Q: What are the sequences?

A: The target is a GIY-YIG nuclease family protein from Mycobacteriales: MSHTIIKPTRDEDFYVVYSSVVDAPIRCGSRAELESTYEHAAADRFARADETGTSSKLGWFGWDEQSITVREGFRPDAYPANAWAAVVARTDLRKLCESVDSSGYWNPPEGIVTWEFFDEEDDRG

The starting nanobody: QVQLQESGGGLVQAGGSLRLSCAVSGIPVSFAIMYWYRQAPGKQRELVAIITRFGSTYYADSAKGRFTISRDNTKNTVYLQMDNLKPEDTAVYYCNANHALREYWGQGTQVTVSS

A model of the two together, with the target as the first chain:
Amino acid sequence: MSHTIIKPTRDEDFYVVYSSVVDAPIRCGSRAELESTYEHAAADRFARADETGTSSKLGWFGWDEQSITVREGFRPDAYPANAWAAVVARTDLRKLCESVDSSGYWNPPEGIVTWEFFDEEDDRG
Amino acid sequence: QVQLQESGGGLVQAGGSLRLSCAVSGIPVSFAIMYWYRQAPGKQRELVAIITRFGSTYYADSAKGRFTISRDNTKNTVYLQMDNLKPEDTAVYYCNANHALREYWGQGTQVTVSS
Repeated sequence: MSHTIIKPTRDEDFYVVYSSVVDAPIRCGSRAELESTYEHAAADRFARADETGTSSKLGWFGWDEQSITVREGFRPDAYPANAWAAVVARTDLRKLCESVDSSGYWNPPEGIVTWEFFDEEDDRG
Repeated sequence: QVQLQESGGGLVQAGGSLRLSCAVSGIPVSFAIMYWYRQAPGKQRELVAIITRFGSTYYADSAKGRFTISRDNTKNTVYLQMDNLKPEDTAVYYCNANHALREYWGQGTQVTVSS
């Protein structure tokens, strides 16, 4: 399993731990908060995230990645029919994370989620 | 308060089976991403299996085909069925929950597989 520390915005002390297994944020906070609570919060990972936008040594989710796929974390009834994932602008990841409700689901402001649908071009009869 | 309590560990001969349980209190298990991890002496903790809130499952390569994660929402419990056990499966097994961008750990249960 791979966790990546994403820095949504260059000039904010805020980071998102993203799981590529569930395609979703699983933790977030300031560097200090994550250093005290997240076991893989090594200094070199934050240094890479500060420099390139990502802790990934392969560059995945770096500054060039403007949109982030989010599959897990919305209420089941929030998914439109045939949607397989949401896409959130990198700079809106903080708003997404801060929208989490007491049941653990995201409840983001309008306009930050774009839904991705299964390709229906080949399916329609 | 969210609490996780593992049980079902023990000593088993190679080729045998064990079923681990993780009883969850404080949240419905369906509100969390649930994980099994394990840690052998002198080794780093490693992922074994995941069950998502939607019920989809994911396994580490070492567990595929032998281990099955499952969830019983009525009992608020997550299971790890471990079949065809090998000595290298010897470890402390931990249940973990990710809920509302927070992480919770159980105390662990020892699994020992004798050759």

Q: Where is the site?

A: It spans the target's Pro25–Cys28 strand and loops around Val22, Glu72 and Ser103. Numbering is sequential along each chain, without an antibody scheme. All structures and binding effects here are computed, not measured in a laboratory.

Q: Tell me whether changing the binder's arginine 53 to glutamine improves affinity.

A: No, predicted affinity drops. In CDR2, Arg53 hydrogen-bonds through its backbone to target Glu72 and also bonds to target Gly104's backbone. Glutamine keeps neither bond here, although binder Tyr58 gains one to target Arg71.

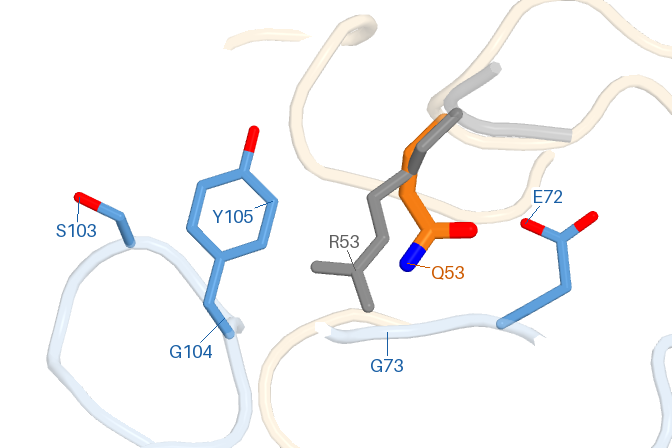
Arginine 53 (old, gray) to glutamine (new, orange), with target Glu72, Gly73 and Gly104 in blue. These views use one predicted model apiece and draw its polar contacts as dashes; the text follows the consensus of the predictions, so the two can differ.

Q: Up, down or flat: binding after arginine 53 to leucine?

A: Roughly flat in the prediction, so the starting design remains the current lead. Leucine preserves the backbone bond to target Glu72, which may matter more than arginine's charge.

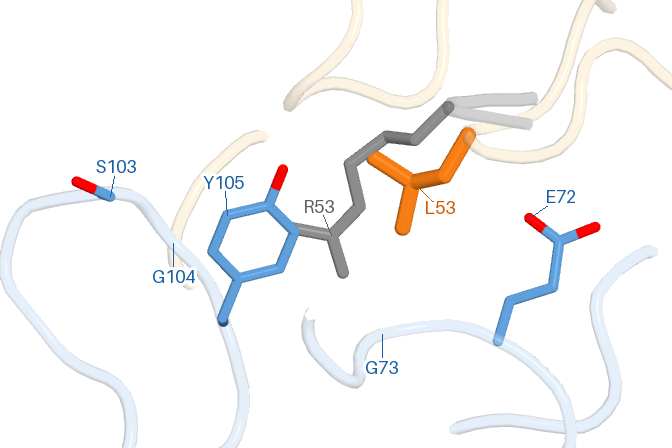
Arginine 53 to leucine, near target Glu72 and Gly104.

Q: Should I expect tyrosine 58 to alanine to boost binding?

A: No, expect a decline. This CDR2 ring rests against target Val21, and alanine is probably too short to cover that hydrophobic side chain.

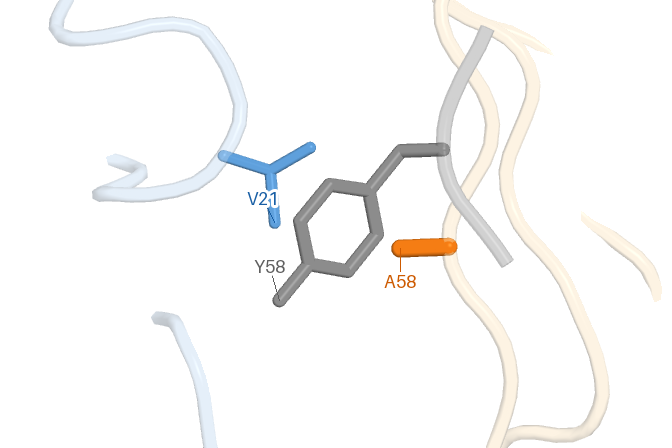
Tyrosine 58 to alanine, beside target Val21.

Q: Assess serine 30 to aspartate, phenylalanine 54 to leucine and leucine 101 to valine together.

A: Likely to lose affinity. Position 30 makes no lasting contact either way. In CDR2, Leu54 loses phenylalanine's contacts with target Pro76 and Tyr79. In CDR3, the shorter Val101 gives up target Pro25, Cys97 and Val100 while meeting Cys28 and Trp106. Their effects can't be separated.

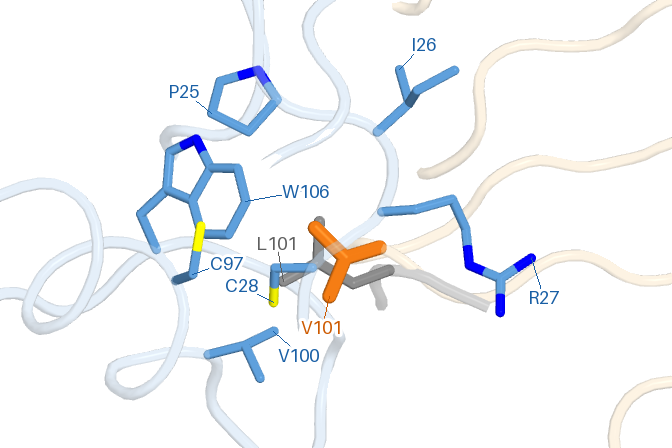
Leucine 101 to valine, among target Pro25, Ile26, Cys97 and Trp106.

Q: Would phenylalanine 54, tyrosine 58 and leucine 101, each to isoleucine, disrupt binding?

A: Yes, predicted binding is badly disrupted. No reliable bound arrangement emerges, so contacts can't explain it. Isoleucine branches near the backbone, so it may fit poorly despite being hydrophobic.

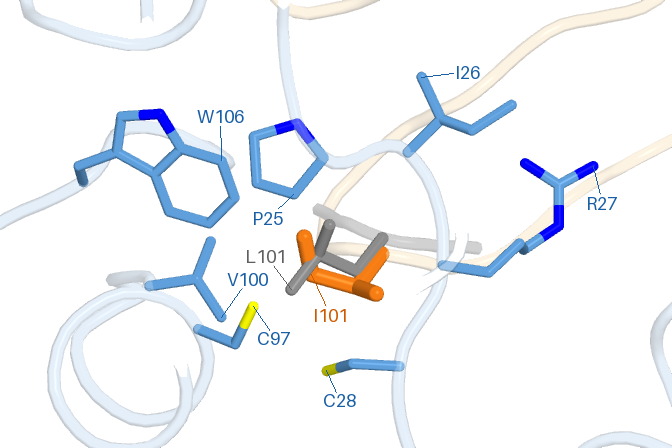
Leucine 101 to isoleucine, among target Pro25, Ile26 and Val100.

Q: Does affinity improve with arginine 53 to alanine, phenylalanine 54 to leucine, tyrosine 58 to arginine and asparagine 98 to threonine?

A: No, computed affinity falls. Ala53 loses arginine's hydrogen bonds, and Thr98 in CDR3 loses asparagine's bond to target Ile26's backbone. Arg58 bonds to target Val21's backbone but sits near the like-charged target Arg71. Leu54 retains its neighbors. Several of these could contribute.

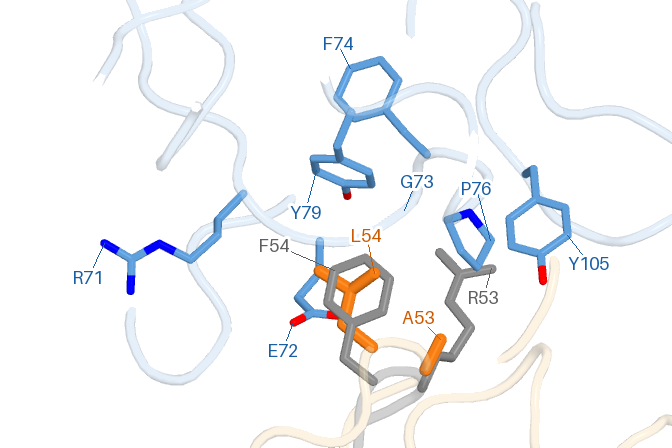
Phenylalanine 54 to leucine and arginine 53 to alanine, near target Glu72, Pro76 and Tyr79.

Q: Alanine 100 to phenylalanine: up, down or flat?

A: Far down in the prediction, with no trustworthy complex. This CDR3 alanine grazes target Val100, Asp101 and Gly104, perhaps leaving no room for a ring.

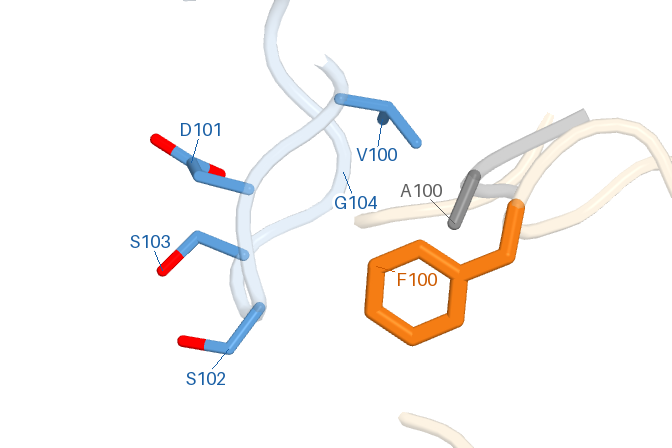
Alanine 100 to phenylalanine, beside target Val100, Asp101 and Gly104.

Q: Should I expect a boost from tyrosine 35 to phenylalanine?

A: No, a decline is likely. Tyr35 in CDR1 only brushes target Ile26, and removing its hydroxyl ends that. So faint a contact doesn't readily explain the loss.

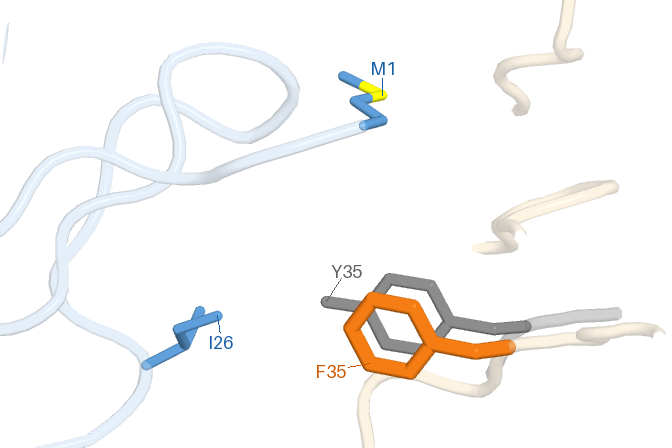
Tyrosine 35 to phenylalanine, near target Met1 and Ile26.

Q: Is isoleucine 33 to aspartate likely to gain or lose affinity?

A: Likely to lose a great deal, and the binder can't be placed reliably. Ile33 in CDR1 lies against target Val22. Aspartate would put a charge on that hydrophobic patch, near acidic target Glu72, which is probably costly.

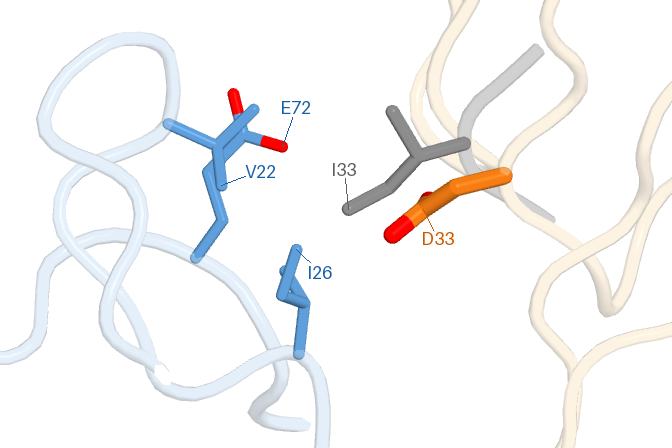
Isoleucine 33 to aspartate, near target Val22, Ile26 and Glu72.

Q: Would asparagine 98 to serine disrupt binding?

A: Yes, modelled binding weakens. Like threonine, serine loses the hydrogen bond to target Ile26's backbone, probably for lack of reach.

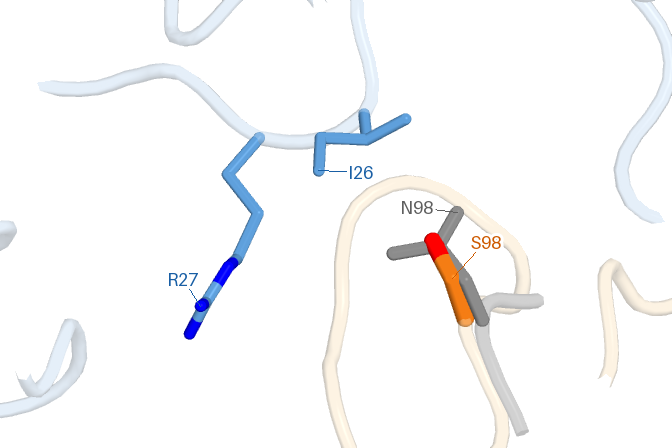
Asparagine 98 to serine, beside target Ile26 and Arg27.

Q: Tell me whether phenylalanine 54 to leucine alone improves affinity.

A: Yes, predicted affinity improves, and this becomes the current lead. Either side chain touches target Pro76 and Tyr79, so the contacts don't explain the gain. The earlier designs containing Leu54 probably suffered from their other substitutions.

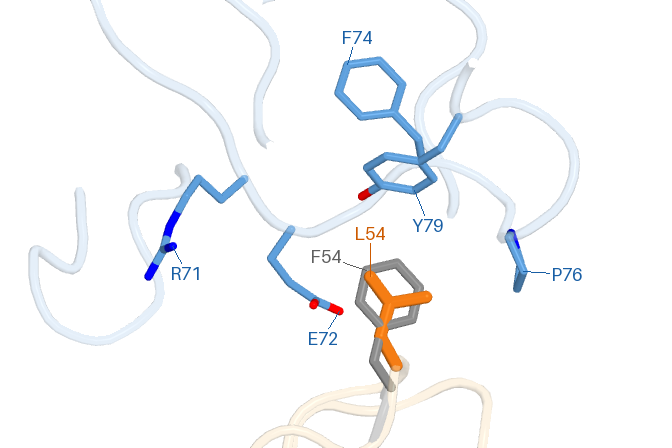
Phenylalanine 54 to leucine, beside target Pro76 and Tyr79.

Q: Up, down or flat after phenylalanine 31 to histidine, threonine 52 to serine and asparagine 98 to tyrosine?

A: Up, by prediction, and all carry forward. In CDR1, Phe31 simply leans on target Ser103 and Tyr105, whereas histidine's polar ring hydrogen-bonds to Tyr105 and Ser103's backbone. Ser52 in CDR2 turns a glancing contact with target Glu72 into a hydrogen bond. Tyr98 loses the bond to target Ile26 but reaches target His3 and Arg27. No single substitution can take the credit.

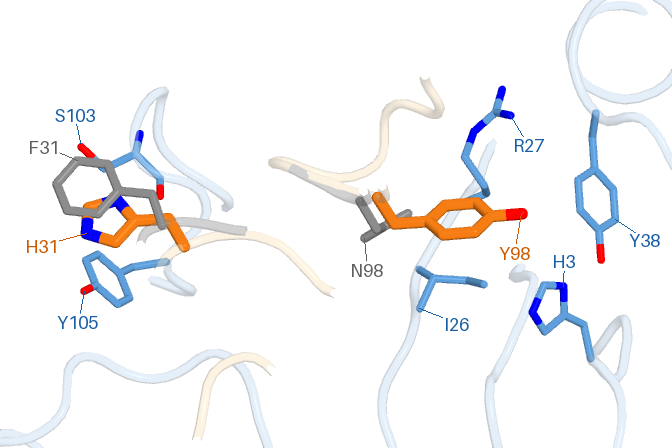
Asparagine 98 to tyrosine and phenylalanine 31 to histidine, with target His3, Ile26, Ser103 and Tyr105.

Q: Should I expect tyrosine 98 back to asparagine to boost binding?

A: Yes, a boost is likely, and this is now the current lead. The bond to target Ile26's backbone returns, apparently outweighing the lost contacts with target His3. That suggests the previous gain came from His31, Ser52 or both.

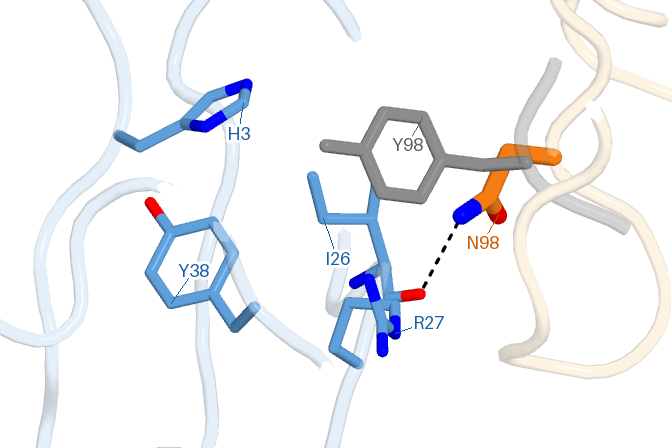
Tyrosine 98 to asparagine, near target His3, Ile26 and Arg27.

Q: Assess serine 52 to histidine, asparagine 98 to arginine and glutamate 103 to aspartate.

A: Likely to lose affinity heavily, with no dependable complex to inspect. The replaced residues hydrogen-bond to target Glu72 and Ile26 and, for CDR3's Glu103, form a salt bridge with target Arg27. Histidine and arginine may crowd their sites, while aspartate may fall short.

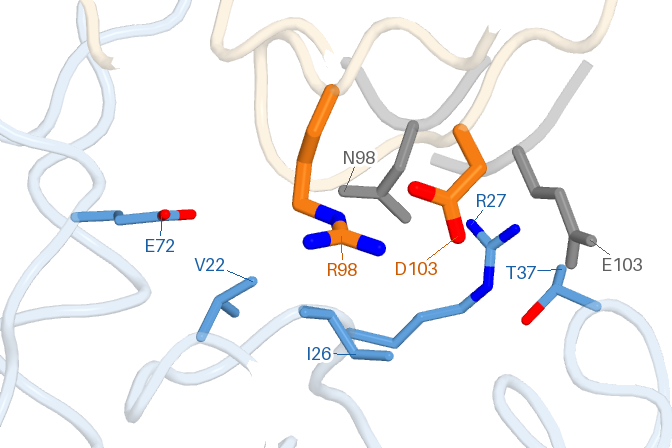
Asparagine 98 to arginine and glutamate 103 to aspartate, near target Ile26 and Arg27.

Q: Would histidine 31 to phenylalanine, serine 52 to threonine and asparagine 98 to leucine disrupt binding?

A: Yes, severely, in the prediction. These positions still touch target Ser103, Glu72 and Ile26 respectively, but all lose their hydrogen bonds. Similar bulk seems a poor substitute for polar pairing, though the individual costs are unknown.

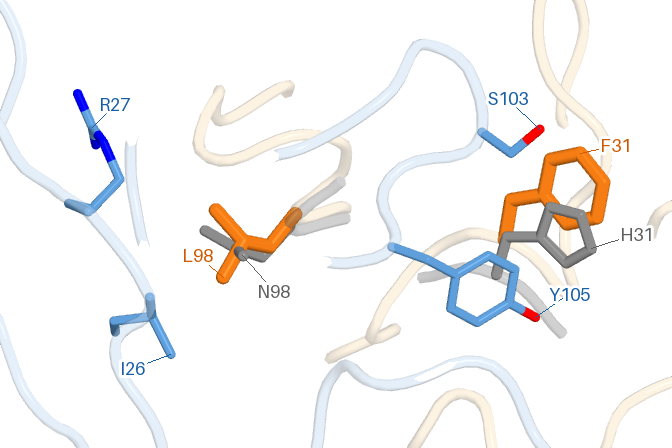
Histidine 31 to phenylalanine and asparagine 98 to leucine, near target Ile26, Ser103 and Tyr105.

Q: Does affinity improve with proline 28 to threonine, serine 52 to threonine, arginine 53 to glutamine and serine 56 to arginine?

A: Yes, computed affinity rises, making this the current lead. In CDR2, Ser56 has no lasting contact, whereas arginine bonds to target Val22's backbone and forms a salt bridge with target Glu72, despite target Arg71 nearby. Gln53 gives up arginine's bridge to Glu72 and bond to target Gly104. It keeps the backbone bond to Glu72 this time and adds one to target Gly73's backbone. Thr52 bonds to Glu72 and touches Val22, while position 28 stays off the interface. The gain belongs to the group.

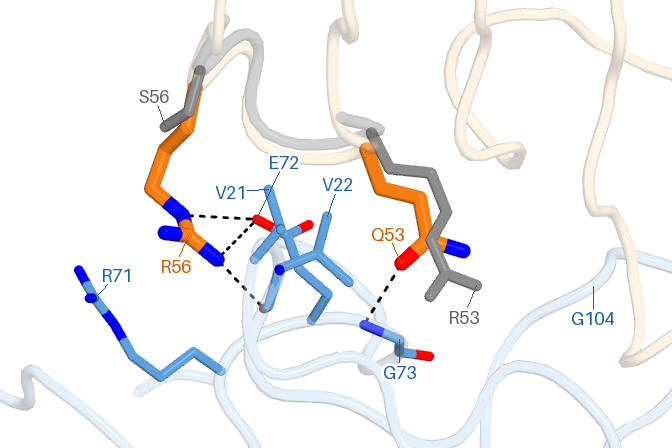
Arginine 53 to glutamine and serine 56 to arginine, with target Val22, Arg71, Glu72 and Gly73.

Q: Up, down or flat after arginine 56 to serine, leucine 101 to isoleucine and glutamate 103 to glutamine?

A: Sharply down in the model. Ser56 loses arginine's contacts, Ile101 loses target Pro25 and Arg27 while gaining Cys28, and neutral Gln103 can't form the salt bridge with Arg27. A bridge from binder framework Arg45 to target Glu39 also disappears. The lost charge pairs plausibly contribute.

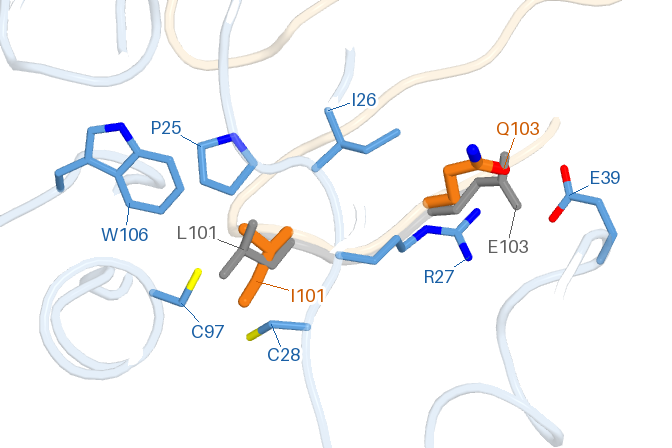
Leucine 101 to isoleucine and glutamate 103 to glutamine, near target Pro25, Arg27 and Glu39.

Q: Which design is best overall?

A: The current lead, carrying Thr28, His31, Gln53, Leu54 and Arg56. It is predicted to bind far better than the start, with a confidently modelled interface: QVQLQESGGGLVQAGGSLRLSCAVSGITVSHAIMYWYRQAPGKQRELVAIITQLGRTYYADSAKGRFTISRDNTKNTVYLQMDNLKPEDTAVYYCNANHALREYWGQGTQVTVSS

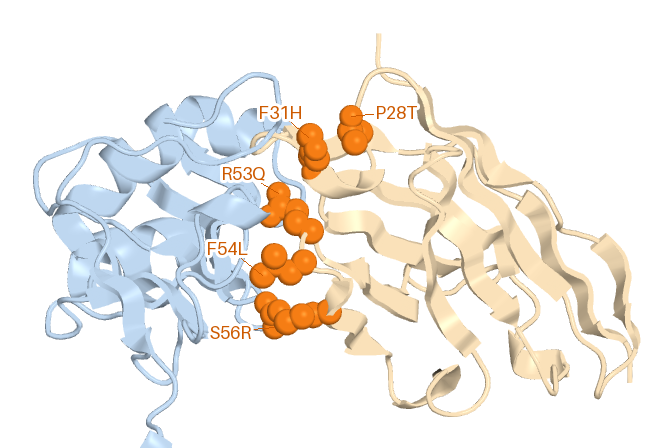
The final complex, with target pale blue, binder pale orange and side chains differing from the start as orange spheres.

Q: What does this target want from a binder?

A: The predictions favor hydrophobic cover: binder Ile33 and Tyr58 over target Val22 and Val21, Leu54 against target Tyr79, and Leu101 between the target's strand and its Cys97, Val100 and Trp106.

They also favor well-placed polar groups, most clearly binder Asn98 bonding to target Ile26's backbone. Changed only in combinations, and so less certain, are binder His31 at target Ser103 and Tyr105, Glu103 opposite target Arg27, and, around target Glu72, a small hydroxyl residue at 52, a backbone bond from 53 and arginine at 56.

On the binder, they argue against aspartate at 33, a bulky ring at 100, removing Tyr35's hydroxyl or Tyr58's ring, replacing Asn98 and, more tentatively, valine or isoleucine at 101.